Designing a Minibinder for a VanZ Family Protein

How does a small protein grip a surface that is both oily and charged? The target, a VanZ family protein from Fusobacteriaceae, presents helices rich in nonpolar side chains, interspersed with lysines and arginines. A partner must cover the oily parts without stranding a charge or an unsatisfied polar group. All the structures and binding effects described here, however plausible, are computed predictions and not measurements.

Target sequence: MKRETTGKIILIIVFITAFWFSSKPANESAGQSGKVLVKMKLITKEDAALKTKKYLILSRSIRKAAHFSLYFTAGIGAFLATGSLKKSILIVFVMGGIDEFHQYFVPGRGAQFTDVLIDTLGGTAGAAAVKLAIGKKINK

Starting binder, 93 residues: SSLESIRVILQFFFGPYLALLKAIKKLRGDDDDDNTEIIKEAFKILKKAFLLIFKSLRKELNEDDGDGDGDEEEEEEEEEKLKSQFDEFLELI

The predicted pose of the binder on its target:
Amino acid sequence: MKRETTGKIILIIVFITAFWFSSKPANESAGQSGKVLVKMKLITKEDAALKTKKYLILSRSIRKAAHFSLYFTAGIGAFLATGSLKKSILIVFVMGGIDEFHQYFVPGRGAQFTDVLIDTLGGTAGAAAVKLAIGKKINK
Amino acid sequence: SSLESIRVILQFFFGPYLALLKAIKKLRGDDDDDNTEIIKEAFKILKKAFLLIFKSLRKELNEDDGDGDGDEEEEEEEEEKLKSQFDEFLELI
């Protein structure tokens, strides 16, 4: 299968996945993050129950890491589809903007421009990683 | 255990996506190994980023609490297990 087609399929799958995760209400997402953090032994059950500063920071950080990872994959797809780092950054930025606009309508969530920036950084990193991987293979 | 928790996190955020890519590759029956290898190389960079973030979070927690109870040998063992688990995910691609 051609590289461009693979990239387009990746973008479609990531967009659907990111949209689905972003449709979850904020309280559900925060609860899942807290349980994961307790299992990782990064916080205690008391930290999660009392909603300490430690719980709040780590819960937010792990959710942002998950979004970064999804958009990293989008960047992979965008570069495979376009062959251009500039186009890849634009595609990921637009996807992040649409995702944040959608979150405005989700209970307990708000649109934050800083989340678009984090998503764009993730996608830029993914596109750059694929560009480097292609360059490394050609130089063999 | 900690390893089980890390696996749950990776599968929760990446699992459905990677499973879909694997299924699409299998259904096509094509030998597009070139694209698969390129994608795997890109994900190795993500693996390094996750390991650095995980180390950073544990370091801040120890400093923020003022707690020196962390076992450095135990942390190194958990890091190696995370690397191994991530490598297992890469083989699914």

The starting design has no reliable modelled placement on the target. Each round mutates the binder's baseline, meaning the best design so far.

What does Y17->S + L20->I + A23->I do to the binder's first helix? It brings a large predicted gain and becomes the baseline. The binder now settles into place: S17 hydrogen-bonds to target T73 and the backbone of S69, I20 rests against target I13 and V14, and I23 meets I13. A small hydroxyl beside nonpolar branches plausibly suits this mixed surface, though no mutation can be credited alone.

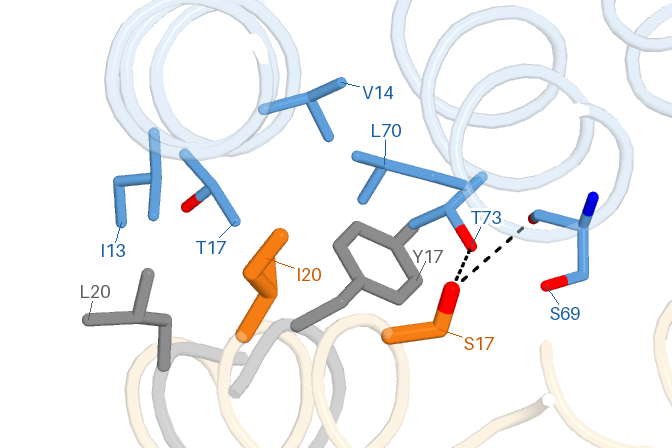
Y17->S and L20->I near target I13, V14, S69 and T73, with the old binder laid onto the new pose, old side chains gray, new ones orange and target residues blue. Only one of the repeated predictions is pictured each time, with dashes for its possible hydrogen bonds; a bond that most other predictions lack is treated as absent in the text.

How does S17->V + R58->Y + D67->K fare? Predicted affinity falls sharply, and the placement becomes uncertain. Valine cannot make the side-chain hydrogen bonds of binder S17, while tyrosine replaces an arginine that bonded to the backbone of target M40. Either could matter more than D67, which had no lasting contact.

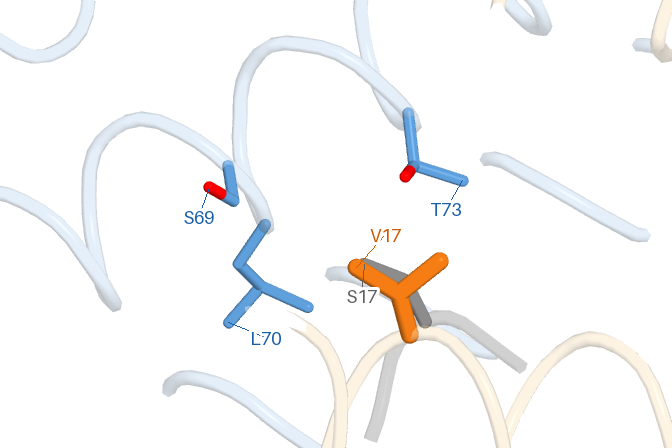
S17->V near target S69, L70 and T73.

What follows from V8->E + D34->E? The pair is predicted to boost binding and is carried forward. Binder E8 keeps valine's contact with target K39 and adds a salt bridge. D34 only grazed target R3 and K137, whereas the longer E34 pairs with R3 and lies against K137. Acids with enough reach appear to suit these basic residues.

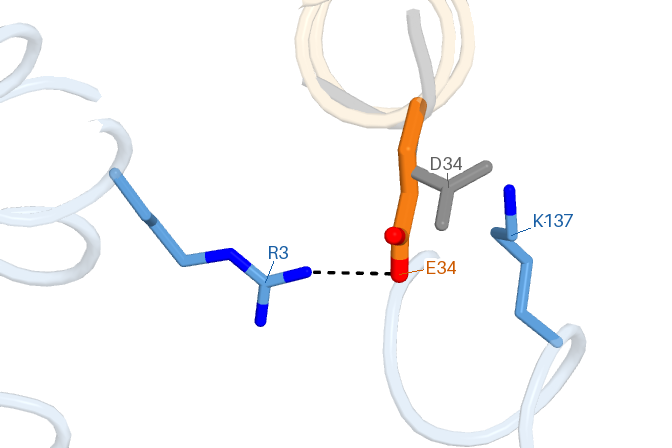
D34->E near target R3 and K137.

What about F13->L + I20->L + D32->I? The result is a large predicted loss, with no dependable pose. Binder F13 lay against target M40, I62, A65 and A66, and leucine may cover that patch less well. However, I20 also changes shape beside target I13, V14 and T17, and the loop loses an acid that brushed target T6, so the cause is unresolved.

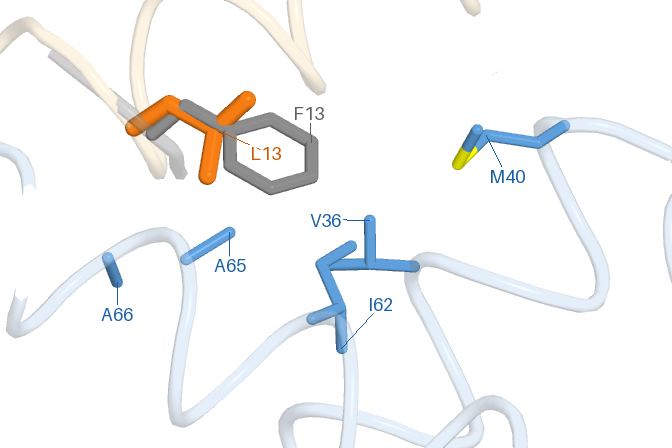
F13->L near target M40, I62, A65 and A66.

Does S5->A + N35->L make a difference? Predicted binding is about level, and the baseline stays. Binder A5 touches target K39 as serine did. L35 trades asparagine's hydrogen bond to target R3 for contact spanning R3, T6 and L80, while binder I23 and I39 lose contacts. These changes may cancel.

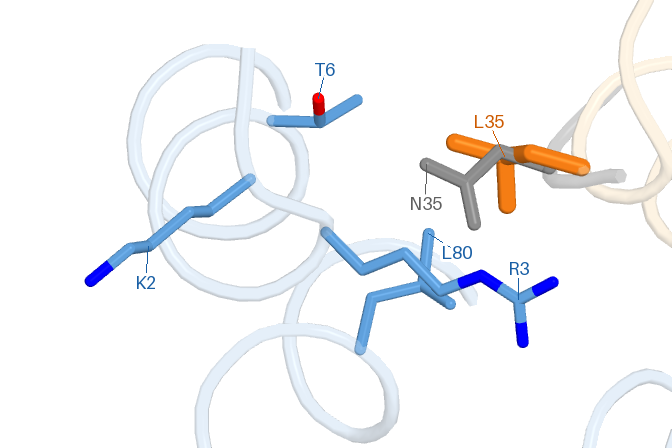
N35->L near target R3, T6 and L80.

Where does E8->D + F12->V + F14->Y lead? It comes out far behind in the prediction. The ring of binder F12 spanned target Q32, S33, V36, I62, R63 and A66, but valine reaches only I62. D8 loses the salt bridge to target K39, and Y14 scarcely meets target S69. The vacated ring site is a likely contributor.

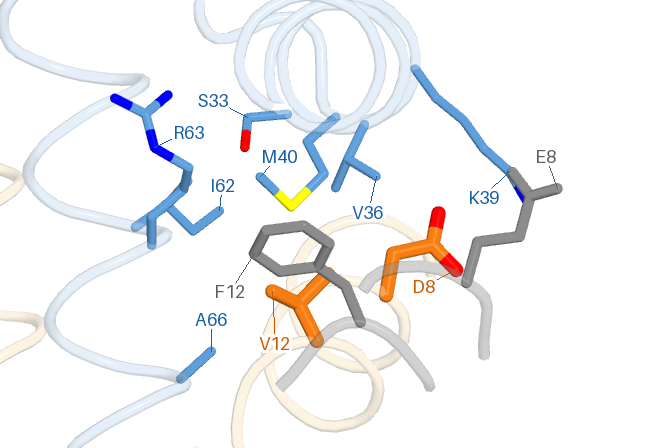
F12->V and E8->D near target V36, K39, I62 and A66.

What happens with F12->M + D64->A? Predicted affinity drops steeply. Methionine retains only target V36 and I62 among the ring's partners, and binder I9 and F13 lose contacts too, despite a new salt bridge from binder E37 to target K137. Since position 64 stays clear of the target, the likelier explanation is that a flexible chain cannot replace a broad, flat ring.

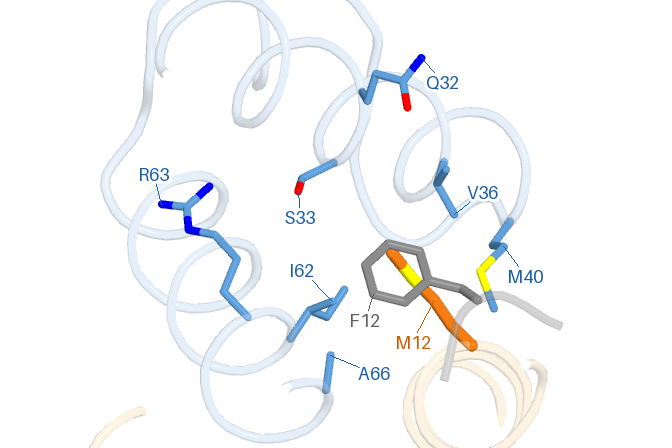
F12->M near target V36, I62, R63 and A66.

How does the second helix respond to E41->D + L57->G? There is a large predicted loss, and no trustworthy pose remains. Binder E41 touched target A133, and L57 touched target L42. Aspartate shortens the first side chain, while glycine removes the second and may loosen the helix.

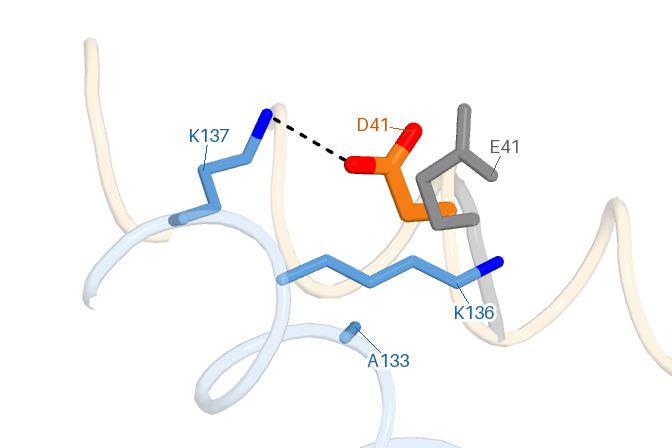
E41->D near target A133, K136 and K137.

What comes of F12->L + E34->L + A42->Y? The set is predicted to diminish binding greatly, leaving the placement unresolved. It removes both the ring at binder position 12 and the acid paired with target R3. It also puts tyrosine where alanine fitted against target I76, A129 and V130, possibly crowding them.

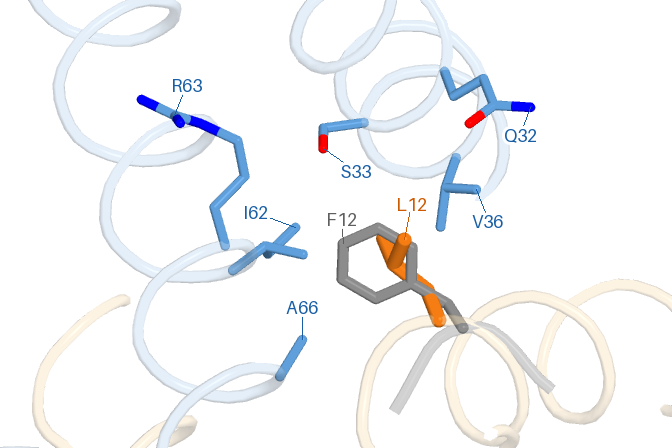
F12->L near target V36, I62, R63 and A66.

What is the effect of I38->W + R58->W? This design falls far behind in the prediction and has no settled pose. Binder I38 sat against target I134, while R58 lay along target K41 and L42 and bonded to the M40 backbone. Although tryptophan removes a positive charge near K41, its bulk may be hard to accommodate at either position.

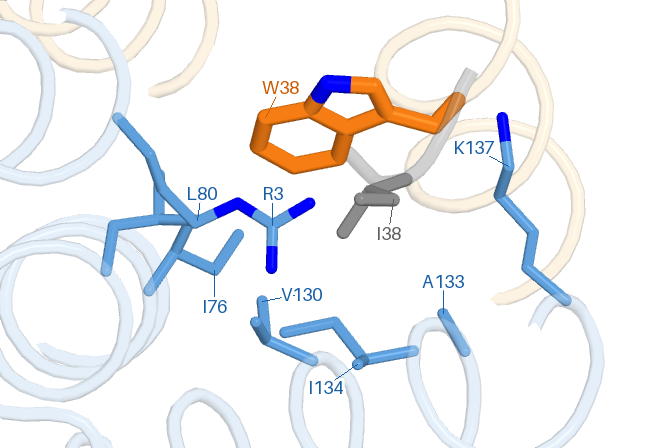
I38->W near target V130, A133 and I134, with the variant laid onto the earlier design's pose.

And L46->G + F54->Y? Predicted affinity falls a long way. Binder L46 rested against target F72, which glycine hardly reaches, whereas Y54 keeps phenylalanine's contact with target M40. That points tentatively to position 46, through lost nonpolar contact or a less stable helix.

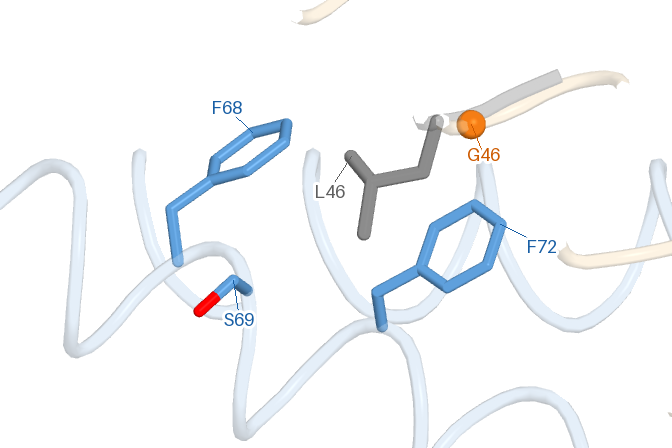
L46->G near target F68, S69 and F72.

How does I20->Y + F54->L turn out? It gives a large predicted loss. Binder Y20 keeps target I13 but exchanges V14 and T17 for I10 and T73, and the hydrogen bonds of binder S17 rearrange. L54 still meets target M40 and adds L42. The ring at 20 may disturb the first helix's seating, but the contacts do not establish the cause.

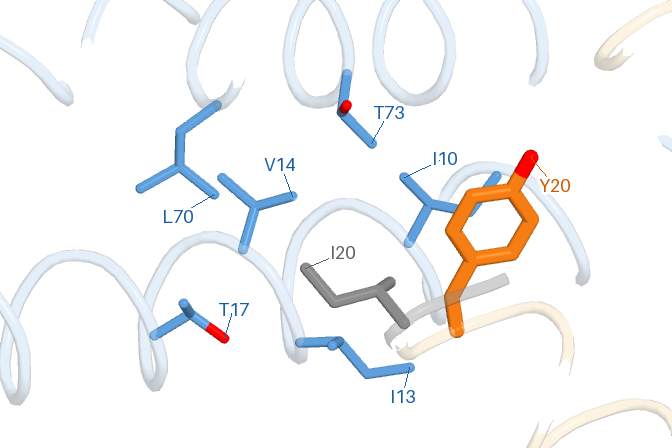
I20->Y near target I10, I13, V14 and T73.

What does I23->A + D31->Y + F54->Q produce? Predicted binding weakens greatly, and the pose is no longer credible. Alanine trims the binder's contact with target I13, and polar glutamine replaces the ring against target M40. Both plausibly sacrifice nonpolar contact, while D31 had no regular partner to lose.

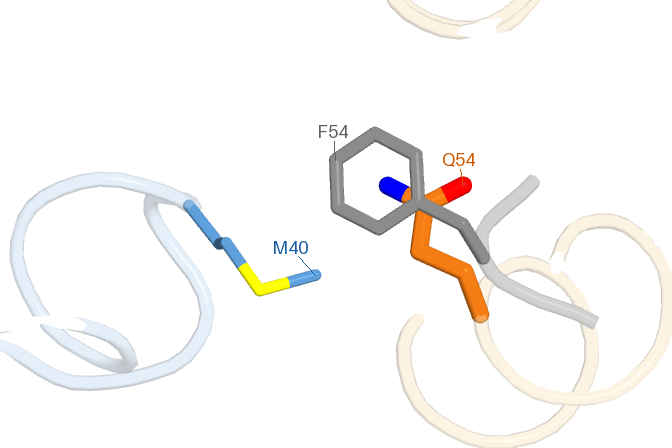
F54->Q near target M40.

What should we expect of E8->D + I20->S + L57->M? Predicted affinity is essentially unchanged, so the baseline stands. Binder D8 keeps the salt bridge with target K39, S20 touches target I13 and hydrogen-bonds to T17, and M57 still meets target L42. Binder L21 and F43 also gain contacts. Aspartate can thus serve at 8, which strengthens the suspicion that F12->V caused the earlier loss.

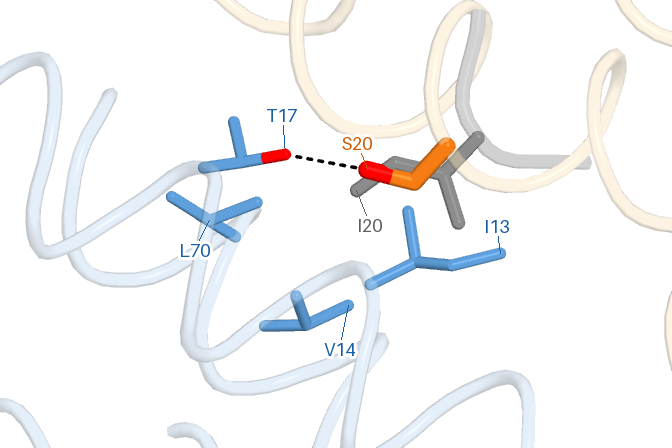
I20->S near target I13, V14 and T17.

What does N35->L + F54->Y + L92->K bring? It comes out ahead in the prediction and becomes the baseline. Binder L35 gives up asparagine's hydrogen bond but lies against target R3 and L80, and binder D32 now pairs with R3. Y54 keeps its contact with target M40 and adds a hydrogen bond to that residue's backbone, while K92 stays off the interface. The Y54 bond is an appealing explanation, since N35->L made no net difference alongside S5->A, but it is not isolated.

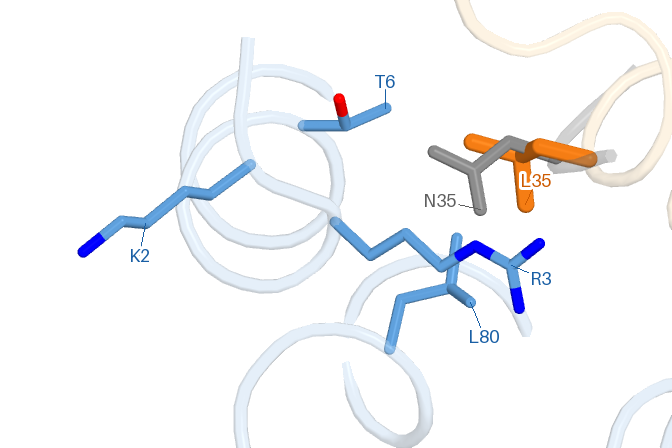
N35->L near target R3, T6 and L80.

How does E41->D + F43->M compare? The prediction is about even, and neither mutation is kept. Binder D41 loses glutamate's salt bridge with target K136, while M43 preserves the ring's contacts with target F72 and I76. Salt bridges to target R3 also vanish, perhaps offset by new contacts from binder I39 and A42. Tolerance of D41 here suggests that L57->G drove the earlier loss.

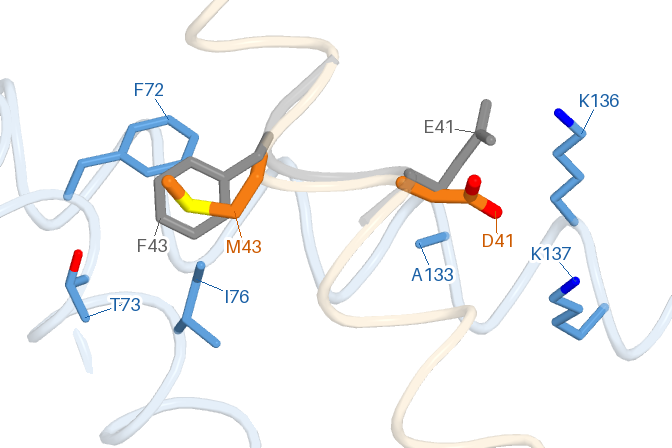
F43->M and E41->D near target F72, I76, A133 and K136.

What results from L10->V + L46->A + I93->V? Predicted affinity falls. Binder L46 reached target F68, S69 and F72, but alanine retains only F72, and binder S17 loses its bond to the S69 backbone. Positions 10 and 93 make no persistent target contact. As alanine favors helices, this hints that leucine's bulk itself matters at 46.

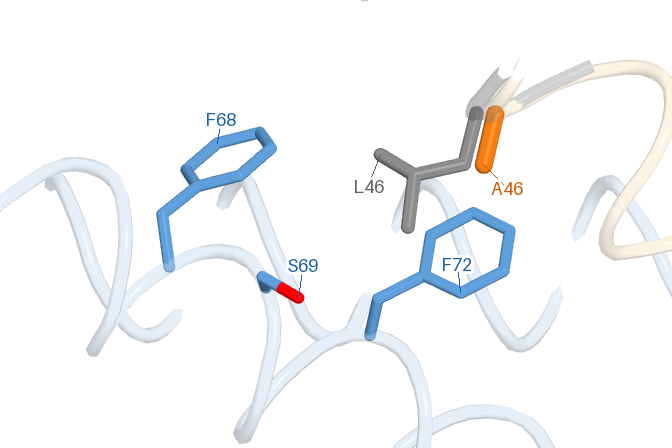
L46->A near target F68, S69 and F72.

Where does F12->M + F43->M + I93->V land? It is predicted to diminish binding severely. Binder M12 touches only target V36, M43 loses target I76, and the salt bridge from binder E8 to target K39 disappears. F43->M was tolerated before and position 93 lies off the interface, so the missing F12 ring is again the leading suspect.

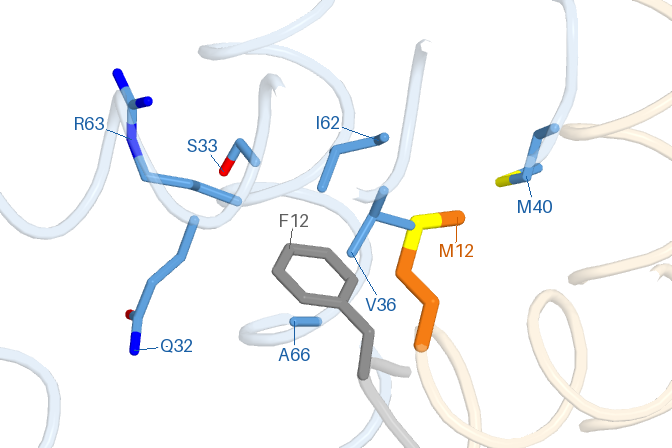
F12->M near target Q32, V36, I62 and A66.

What does S5->A + F13->I + L35->I yield? A large predicted loss. Binder I13 keeps target I62 and A65 but loses M40 and A66, A5 shifts from target K39 to M40, and I35 exchanges target L80 for T6. Together with the F13->L result, this suggests a preference for a ring at 13, although neither round tests that alone.

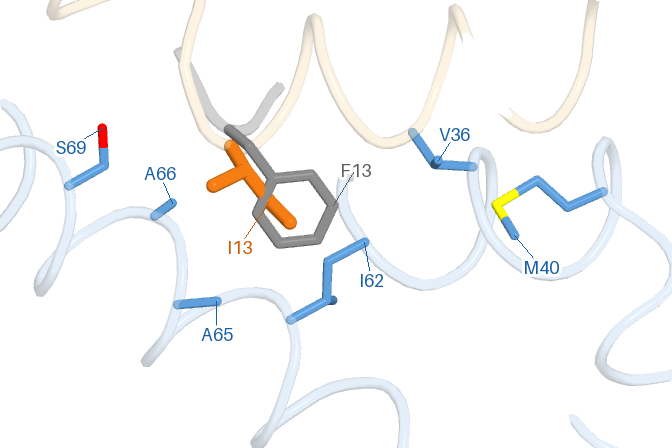
F13->I near target M40, I62, A65 and A66.

The best design overall is therefore the baseline set by N35->L + F54->Y + L92->K, which also carries Y17->S + L20->I + A23->I and V8->E + D34->E. It comes out far ahead of the start in the prediction, with a confidently modelled interface.

Final binder: SSLESIREILQFFFGPSLAILKIIKKLRGDDDDELTEIIKEAFKILKKAFLLIYKSLRKELNEDDGDGDGDEEEEEEEEEKLKSQFDEFLEKI

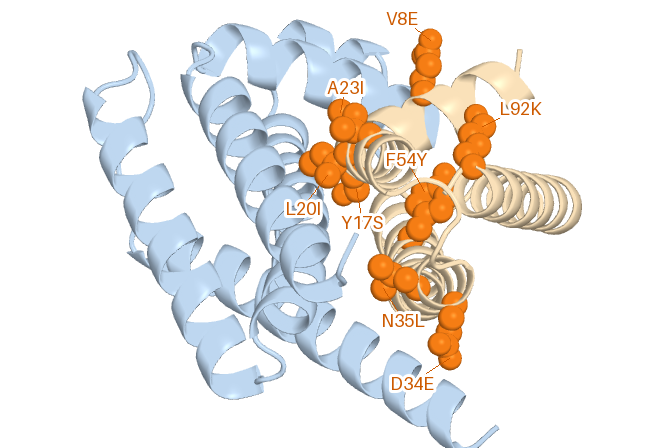
The whole final complex, with the target pale blue, the binder pale orange and side chains that differ from the start as orange spheres.

So what does this target want? The predictions favor phenylalanine at binder positions 12 and 13, covering the patch around target V36, M40, I62 and A66, with stronger evidence for 12. They favor a small hydroxyl at 17 beside target S69 and T73, a compact side chain such as isoleucine or serine at 20, leucine at 46 against target F72, and an aromatic ring at 54 against target M40, where tyrosine can also bond to the backbone. Acids at binder 8 and 34 complement target K39 and R3, while positions 35, 41 and 43 allow some variation.

The predictions disfavor replacing the rings at binder 12 and 13 with aliphatic chains, shrinking L46, and putting glycine at 57. Large rings at 20, 38, 42 and 58 also appear only in designs with predicted losses, though always alongside other mutations.